The starting design is a 115-residue nanobody (VHH) directed at an antibiotic biosynthesis monooxygenase from Paenibacillus.

Target: MYIEMLTIVVQEGFAEQVAARFTAPAEVEKAEGFLDLSVMAKRPSKGEQEVIVMIRWSSEAHWKAWEVSEPHLEGHRRERERGKPPFVVSSKSAVYAVHATKGPAGAE

Starting binder: QVQLQESGGGLVQPGGSLRLSCAASGSTVSRYAMGWYRQPPGKQREWVATIQPNGRLNYADSVKGRFAISRDNAKNTVYLQMNDLKPEDTAVYYCNAVKGWDSSWGQGTQVTVSS

Structure prediction before any mutation:
């Protein structure tokens, strides 16, 4: 399993806009190996709020195939032309290989 | 689709007051997160205040207690009341309307605080 994490810091009051943006119907959920997408918000602090968009992929290969796909590249072009909304303070991304997972007790 | 027009900027002495207006057309302000931003000379644009569709207000720390954002739905207008103005408040002030991930900007109005 391979995880993509987007860390987006927004002005307080805009976490719902991030959630709405990333849970709207899109091409990514149609990609082979897409497992799910979650949007998580940290408690606001000092007028800002950290929001995480976590995307789970079956494998690194599935994520790489998505990264070079035409739907993904087209989405990037549109975002570049559009620019970021003013309520976005900063954003960054990281990817992680899952080395271990633990399930609930008695589920094996 | 919403169009925004700011007004009310000008030259004011330190300690003075000014009220900015942002008149909207093409849609109703109550459907948007309405905000004020400012760009000081030679600096990046910075957030000032926001009023959400549900009426919740948020302010930058630098203006809390001095500035007040408000909305008049009947006039389709958002205001920024600026009190106890300081030289560091000198900037072009922009109105912004956010719906989802999209935003619209006004043209800006100059505020100059100078002795």
């Amino acid at each position: 399993m391979y995880i993509e994490m987007l860390t987006i810091v927004v002005q307080e009051g805009f976490a719902e806009q991030v959630a709405a943006r990333f849970t709207a119907p899109a091409e990514v959920e149609k990609a082979e190996g897409f497992l799910d997408l979650s949007v998580m918000a940290k408690r606001p602090s000092k007028g800002e709020q950290e929001v995480i968009v976590m995307i789970r992929w079956s494998s690194e290969a599935h994520w790489k195939a998505w990264e070079v796909s035409e739907p993904h590249l087209e989405g990037h072009r549109r975002e570049r032309e559009r620019g970021k909304p003013p309520f976005v303070v900063s954003s960054k991304s990281a990817v992680y290989a899952v080395h271990a997972t633990k399930g609930p007790a008695g589920a094996e | 689709q919403v169009q925004l027009q700011e007004s009310g900027g000008g030259l004011v002495q330190p300690g003075g007051s000014l009220r900015l207006s942002c008149a909207a057309s093409g849609s109703t302000v109550s459907r948007y997160a309405m905000g004020w931003y400012r760009q000081p000379p030679g600096k990046q644009r910075e957030w000032v205040a926001t009023i959400q569709p549900n009426g919740r207000l948020n302010y930058a720390d630098s203006v809390k207690g001095r500035f007040a954002i408000s909305r008049d739905n009947a006039k389709n207008t958002v205001y920024l009341q600026m009190n106890d103005l300081k030289p560091e408040d000198t900037a072009v002030y922009y109105c912004n309307a956010v719906k989802g991930w999209d935003s619209s900007w006004g043209q800006g109005t100059q505020v100059t605080v100078s002795s």

Numbering runs sequentially along each chain and follows no antibody scheme. All structures and effects described here are model predictions, plausible but unverified by experiment.

The binder sits across two parts of the target: a helix running from F14 to F22, with the residues just before it, and the stretch from R82 to V88, which is mostly loop. In the binder's CDR3, W101 reaches both parts, V98 lies against target F14 and F87, D102 forms a salt bridge with target R82, and S103 rests on target P86. From CDR1 and CDR2, A33 and T50 meet target F14, and Q52 hydrogen-bonds to the backbone of target G13. In the framework, Y37 and W47 contact target Q11, while Y37 and W105 lean on target P86.

## Mutant 1: Q52->L

Binder Q52 makes the CDR2 hydrogen bond to the backbone of target G13. With Q52->L on the binder, predicted binding is down against the starting design.

Leucine lies against target G13 and F14, and binder N58 picks up a hydrogen bond to the backbone of target E12. A hydrocarbon side chain cannot replace the bond to G13, and the new contacts apparently do not cover that loss.

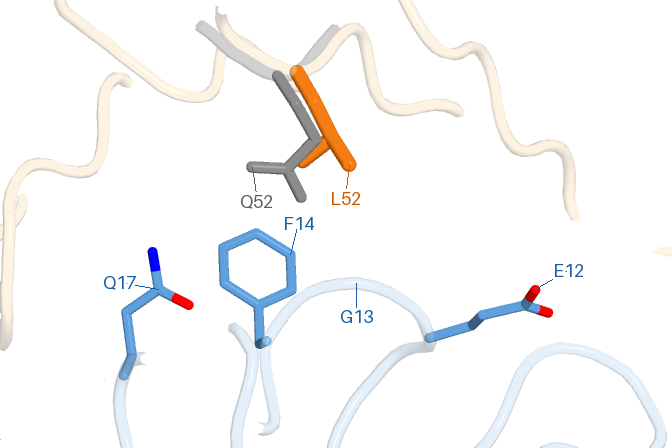
Q52->L beside target E12, G13, F14 and Q17, with the old side chain in gray, the new one in orange and target residues in blue. In every panel, a dashed line is a polar contact in that particular model; the description keeps to bonds found in a majority of the models.

## Mutant 2: W101->F

Binder W101 spans target Q17, V18 and R21 on the helix and R82, P85, F87 and V88 opposite. W101->F is expected to weaken binding.

Phenylalanine keeps target V18, R21, P85 and F87 but loses Q17, R82 and V88. In this setting the smaller ring probably fills the space less completely.

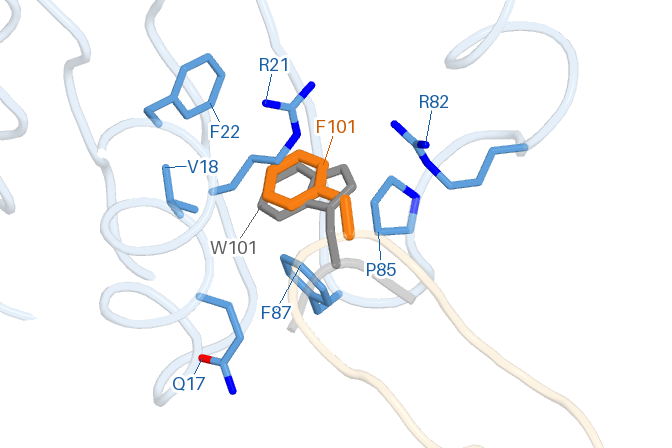
W101->F among target Q17, V18, R21, F22, R82, P85 and F87.

## Mutant 3: N96->F

Binder N96, in CDR3, only grazes target P86. With N96->F introduced, the computed affinity for the target falls.

The complex has no reliable placement, so there are no contacts to explain the drop. One possibility is that the present neighbours leave too little room for a ring.

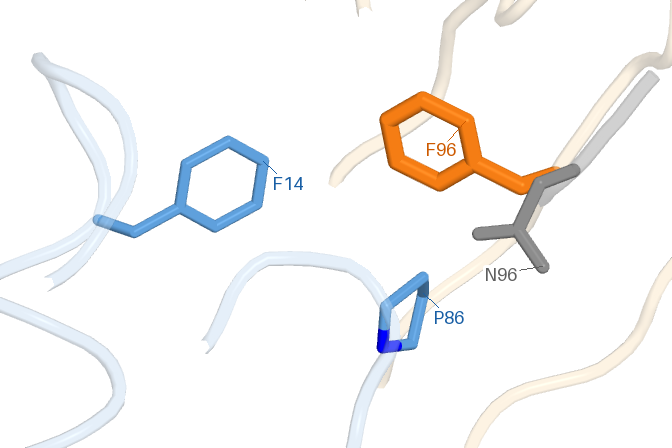
N96->F near target F14 and P86.

## Mutant 4: T50->L + N58->D + N96->Y + W101->F

Binder T50 rests on target F14, N58 and N96 brush target E12 and P86 respectively, and W101 bridges helix and loop. Under these four substitutions, modelled binding is worse.

The binding mode is again uncertain, and no single substitution can be blamed. The starting design remains the running best.

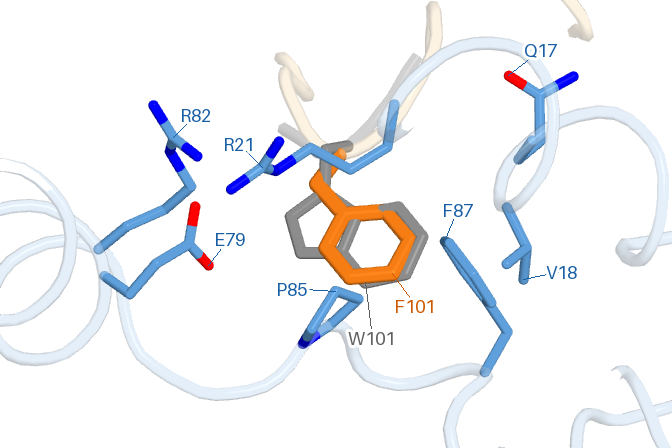
W101->F, one of this mutant's substitutions, with target Q17, V18, R21, E79, R82, P85 and F87.

## Mutant 5: S103->W

Binder S103, in CDR3, touches only target P86. S103->W strengthens predicted binding to the target.

The indole stretches along target R82, G83, K84, P85 and P86. Binder N96 also settles onto P86, while W101 lets go of target V88. Proline rings and a glycine backbone offer good surfaces for a flat aromatic group, which likely explains the gain. This mutant becomes the running best, and W103 is carried forward.

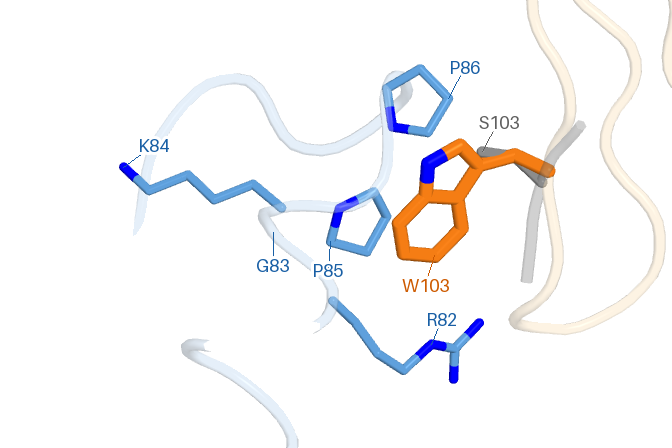
S103->W alongside target R82, G83, K84, P85 and P86.

## Mutant 6: T50->L

Binder T50 sits against the ring of target F14. With T50->L on the binder, computed binding is down against the running best.

Leucine keeps F14 and adds target G13, so the contacts do not account for the decline.

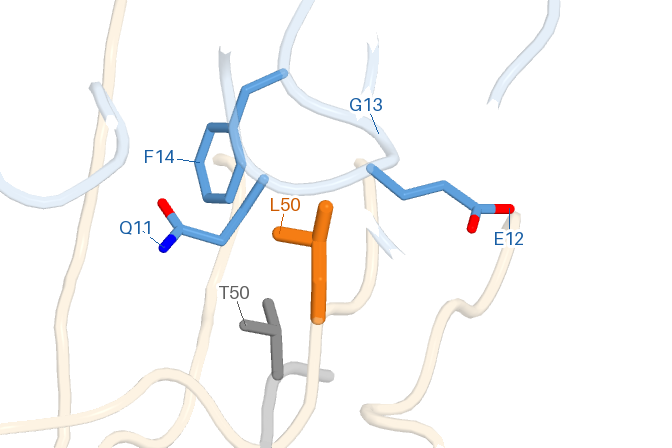
T50->L next to target Q11, E12, G13 and F14.

## Mutant 7: W101->F

With W103 in place, binder W101 contacts target Q17, V18, R21, P85 and F87, and its backbone hydrogen-bonds to target R82. In this background, W101->F is expected to weaken binding.

F101 loses both target V18 and the bond to R82. As in mutant 2, the smaller ring seems to seat less fully when nothing around it changes.

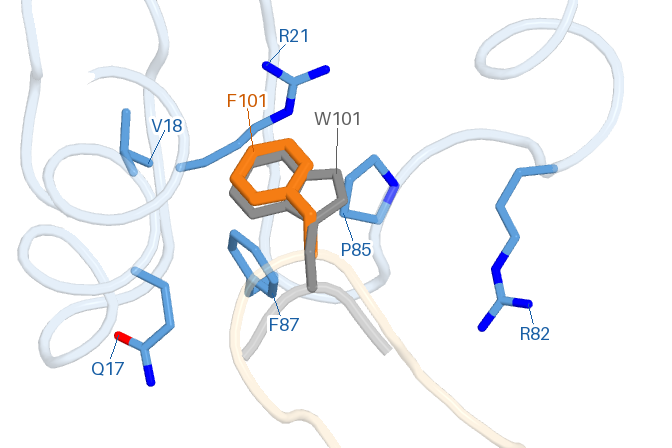
W101->F with target Q17, V18, R21, R82, P85 and F87.

## Mutant 8: N96->V + V98->N + G100->L + D102->N

All four positions are in the binder's CDR3. N96 rests on target P86, V98 on F14 and F87, G100 skims Q17 and F87, and D102 pairs with R82. With these substitutions introduced, the predicted affinity falls.

V96 and N98 keep the old packing partners, and N98 adds a hydrogen bond to target Q17. L100 hardly reaches Q17, and the neutral N102 makes no lasting contact. Losing the salt bridge is a plausible cost, though it is not tested separately.

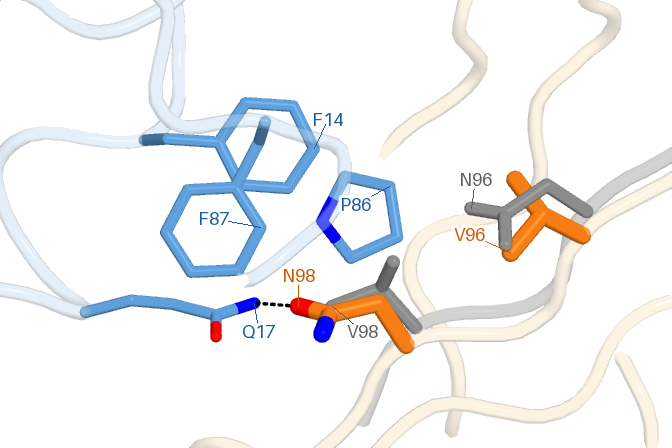
V98->N and N96->V with target F14, Q17, P86 and F87.

## Mutant 9: W101->E

Binder W101 lies between the target's helix and loop, against V18, P85 and F87 among others. Under W101->E, modelled binding is far worse.

No dependable complex emerges. Although target R21 and R82 are nearby, glutamate probably puts a charge on a largely nonpolar surface while giving up the ring that covers it.

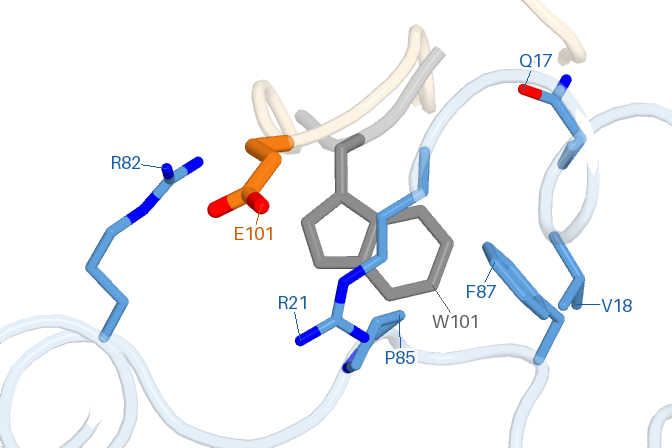
W101->E among target Q17, V18, R21, R82, P85 and F87.

## Mutant 10: R56->Y + V98->I + G100->A + W103->Y

Binder R56, in CDR2, forms a salt bridge with target E12 in the running best. V98 contacts target F14 and F87, G100 lightly touches Q17 and F87, and W103 covers R82 through P86. Together the substitutions greatly weaken predicted binding.

The binder cannot be placed with confidence. Removing a charge pair, shrinking the ring at 103 and adding bulk at 98 and 100 could each contribute.

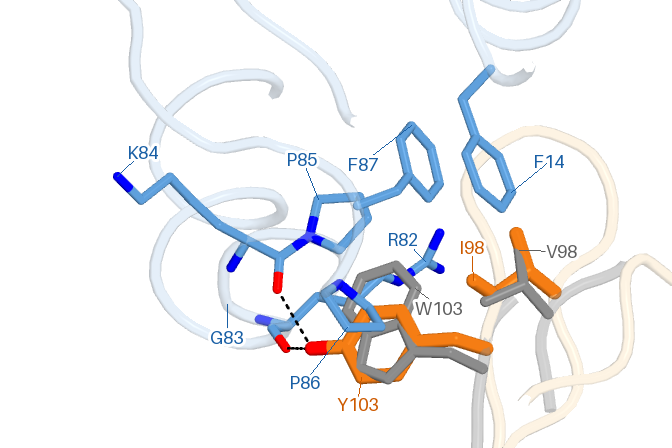
W103->Y and V98->I with target F14, F87 and the stretch from R82 to P86.

## Mutant 11: T50->L + N96->F + V98->A + W101->F

Binder T50 touches target F14, N96 touches P86, V98 touches F14 and F87, and W101 spans helix and loop. With all four substitutions on the binder, predicted binding is up against the running best.

F96 now contacts target F14, P86 and F87, while A98 only brushes Q17 and F87. L50 covers target G13 and F14, and F101 reaches F22 as well as Q17, V18, R21, P85 and F87. Elsewhere, binder R56 pairs with target E16, the G100 backbone hydrogen-bonds to target Q17, and A33 leaves target F14.

Three of these substitutions lose when made alone in earlier backgrounds. A reasonable inference is that the small A98 frees room for F96, which takes over valine's partners and lets nearby residues settle differently. No mutant isolates V98->A, so the credit belongs to the combination. All four are carried forward in the new running best.

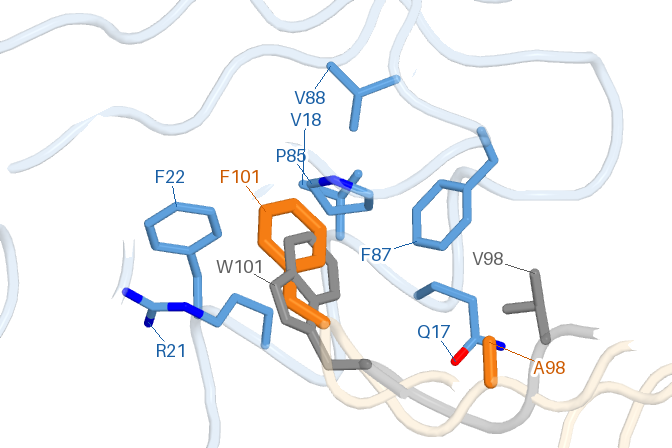
W101->F and V98->A with target Q17, V18, R21, F22, P85, F87 and V88.

## Mutant 12: L50->H

Binder L50 covers target G13 and F14. L50->H is expected to weaken binding.

Histidine keeps only F14, and binder F101 loses touch with target Q17. A rigid, more polar ring probably fits this spot less well than leucine.

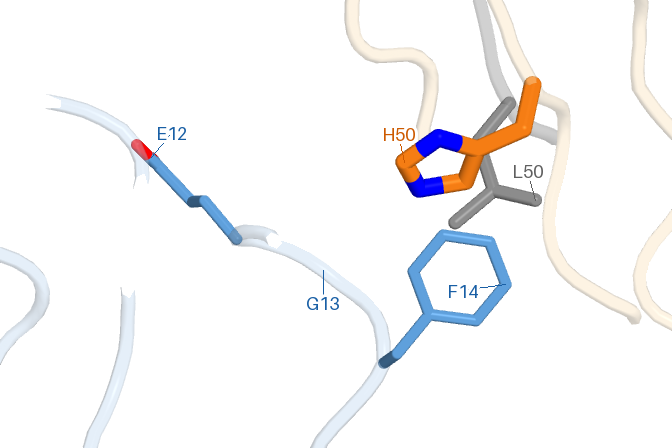
L50->H next to target E12, G13 and F14.

## Mutant 13: Q52->N

Binder Q52 still hydrogen-bonds to the backbone of target G13. With Q52->N introduced, the computed affinity rises.

Asparagine keeps that bond, and binder F101 drops its contact with target Q17, so the contacts offer no clear cause. The shorter amide may hold the same bond with less flexibility, which would fit the loss seen with leucine, a residue unable to make it. N52 joins the running best.

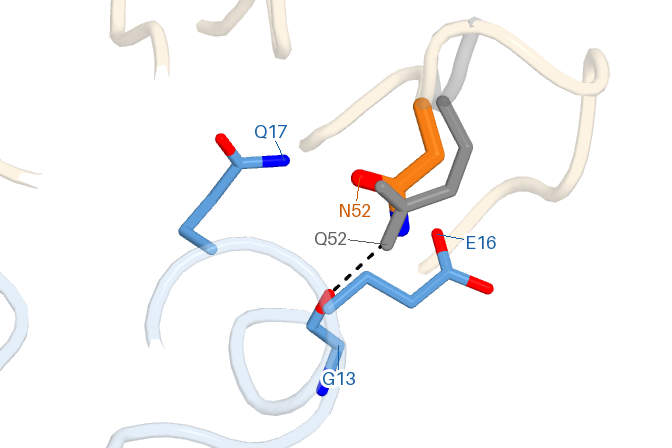
Q52->N with target G13, E16 and Q17.

## Mutant 14: L50->F

Binder L50 lies across target G13 and F14. Under L50->F, predicted binding is worse.

Like histidine in mutant 12, phenylalanine touches F14 alone. Since this ring is nonpolar, shape may matter more than polarity in both cases.

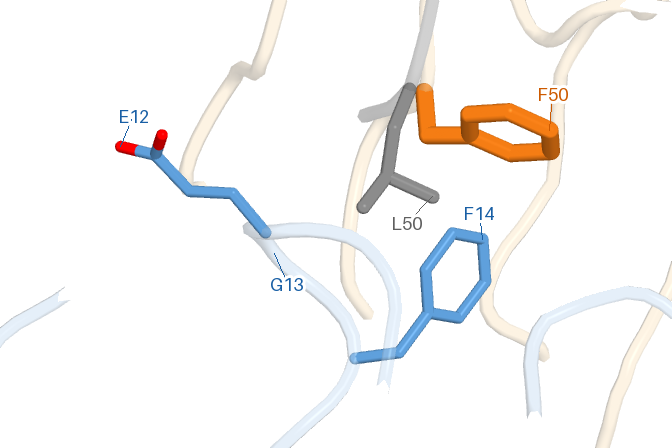
L50->F next to target E12, G13 and F14.

## Mutant 15: N54->K + N58->S + F96->L + F101->V

In CDR2, binder N54 hydrogen-bonds to target E16, and N58 skims E12 and G13. F96 contacts target F14, P86 and F87. F101 now contacts V18, R21, F22, P85, F87 and V88, with a backbone hydrogen bond to R82. The four substitutions sharply weaken modelled binding.

K54 gains a salt bridge with target E16, and S58 stays marginal. L96 loses target F87, however, and V101 keeps only R21. The hydrogen bonds from binder N52 to target G13 and from the W103 backbone to target R82 also disappear. Removing both rings likely costs more than a surface charge pair can repay.

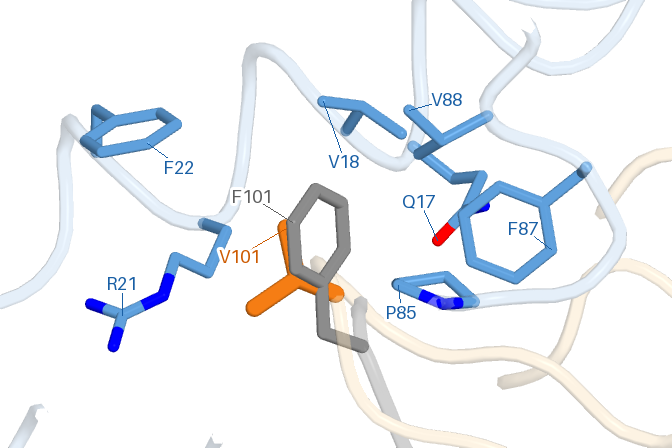
F101->V, one of this mutant's substitutions, with target Q17, V18, R21, F22, P85, F87 and V88.

## Mutant 16: L50->H + R56->L + K99->N + F101->L

Binder L50 covers target G13 and F14, R56 pairs with E16, K99 grazes Q17, and F101 sits between helix and loop. With these substitutions on the binder, predicted binding is far down against the running best.

Here H50 keeps both partners and hydrogen-bonds to the G13 backbone, N99 stays peripheral, and binder A98 gains target F87. But L56 has no stable partner, and L101 loses target F22, V88 and the bond to R82. The missing salt bridge and ring are likely costs, though their shares cannot be separated.

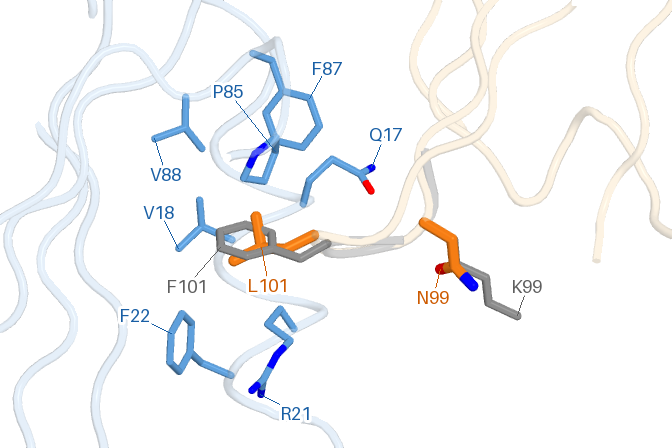
F101->L and K99->N with target Q17, V18, R21, F22, P85, F87 and V88.

## Mutant 17: G100->D

Binder G100 hydrogen-bonds to target Q17 through its backbone. G100->D is expected to weaken binding greatly.

Aspartate only skims target Q17 and R21, forming no salt bridge. Q17 now bonds to the backbone of binder A98 and touches F101 instead of A33, while F101 loses target F22. Glycine probably allows a close approach or backbone shape that a side chain disturbs. The earlier mutants with leucine or alanine here also lose, although both carry other substitutions.

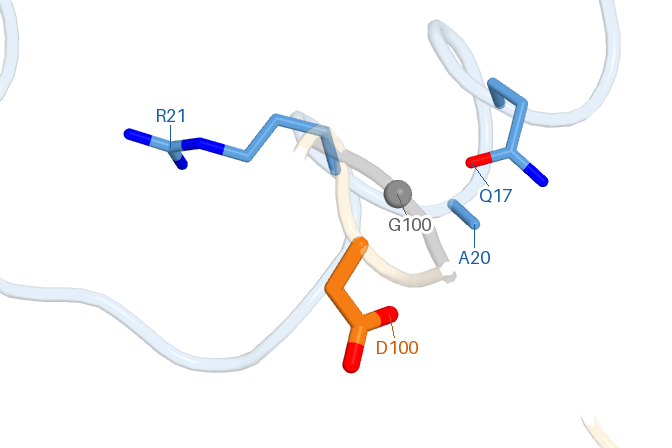
G100->D near target Q17, A20 and R21.

## The final design

The best design overall is mutant 13, which differs from the start by T50->L + Q52->N + N96->F + V98->A + W101->F + S103->W. Its predicted binding is far better than that of the starting design, and its interface is modelled with confidence.

Final binder: QVQLQESGGGLVQPGGSLRLSCAASGSTVSRYAMGWYRQPPGKQREWVALINPNGRLNYADSVKGRFAISRDNAKNTVYLQMNDLKPEDTAVYYCFAAKGFDWSWGQGTQVTVSS

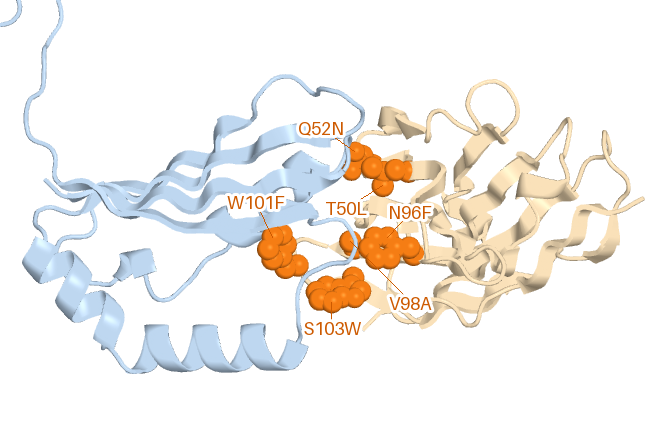
The whole final complex, with the target in pale blue, the binder in pale orange and the side chains that differ from the start as orange spheres.

## What this target wants from a binder

The predictions favor aromatic side chains at three CDR3 positions. Binder 101 fills the space lined by target V18, R21, F22, P85, F87 and V88; tryptophan does better in the early backgrounds, and phenylalanine serves in the final combination. Tryptophan at 103 covers the target from R82 to P86, with framework Y37 and W105 also on P86. Phenylalanine at 96 meets target F14, P86 and F87, and is favored only in the combination that includes a small alanine at 98.

Around this core, the predictions favor glycine at 100 against target Q17, a short amide at 52 for the G13 backbone, and leucine at 50 once CDR3 is repacked. The best design also keeps D102 paired with target R82, and N54 and R56 with target E16, though these are only ever changed in groups.

The predictions disfavor an acidic residue at 100 or 101, a ring at 50 and leucine at 52. Combinations that put an aliphatic side chain at 101 or remove a salt bridge also fare poorly. Positions 50, 96, 98 and 101 are best judged together, since substitutions that lose alone can be part of a predicted gain.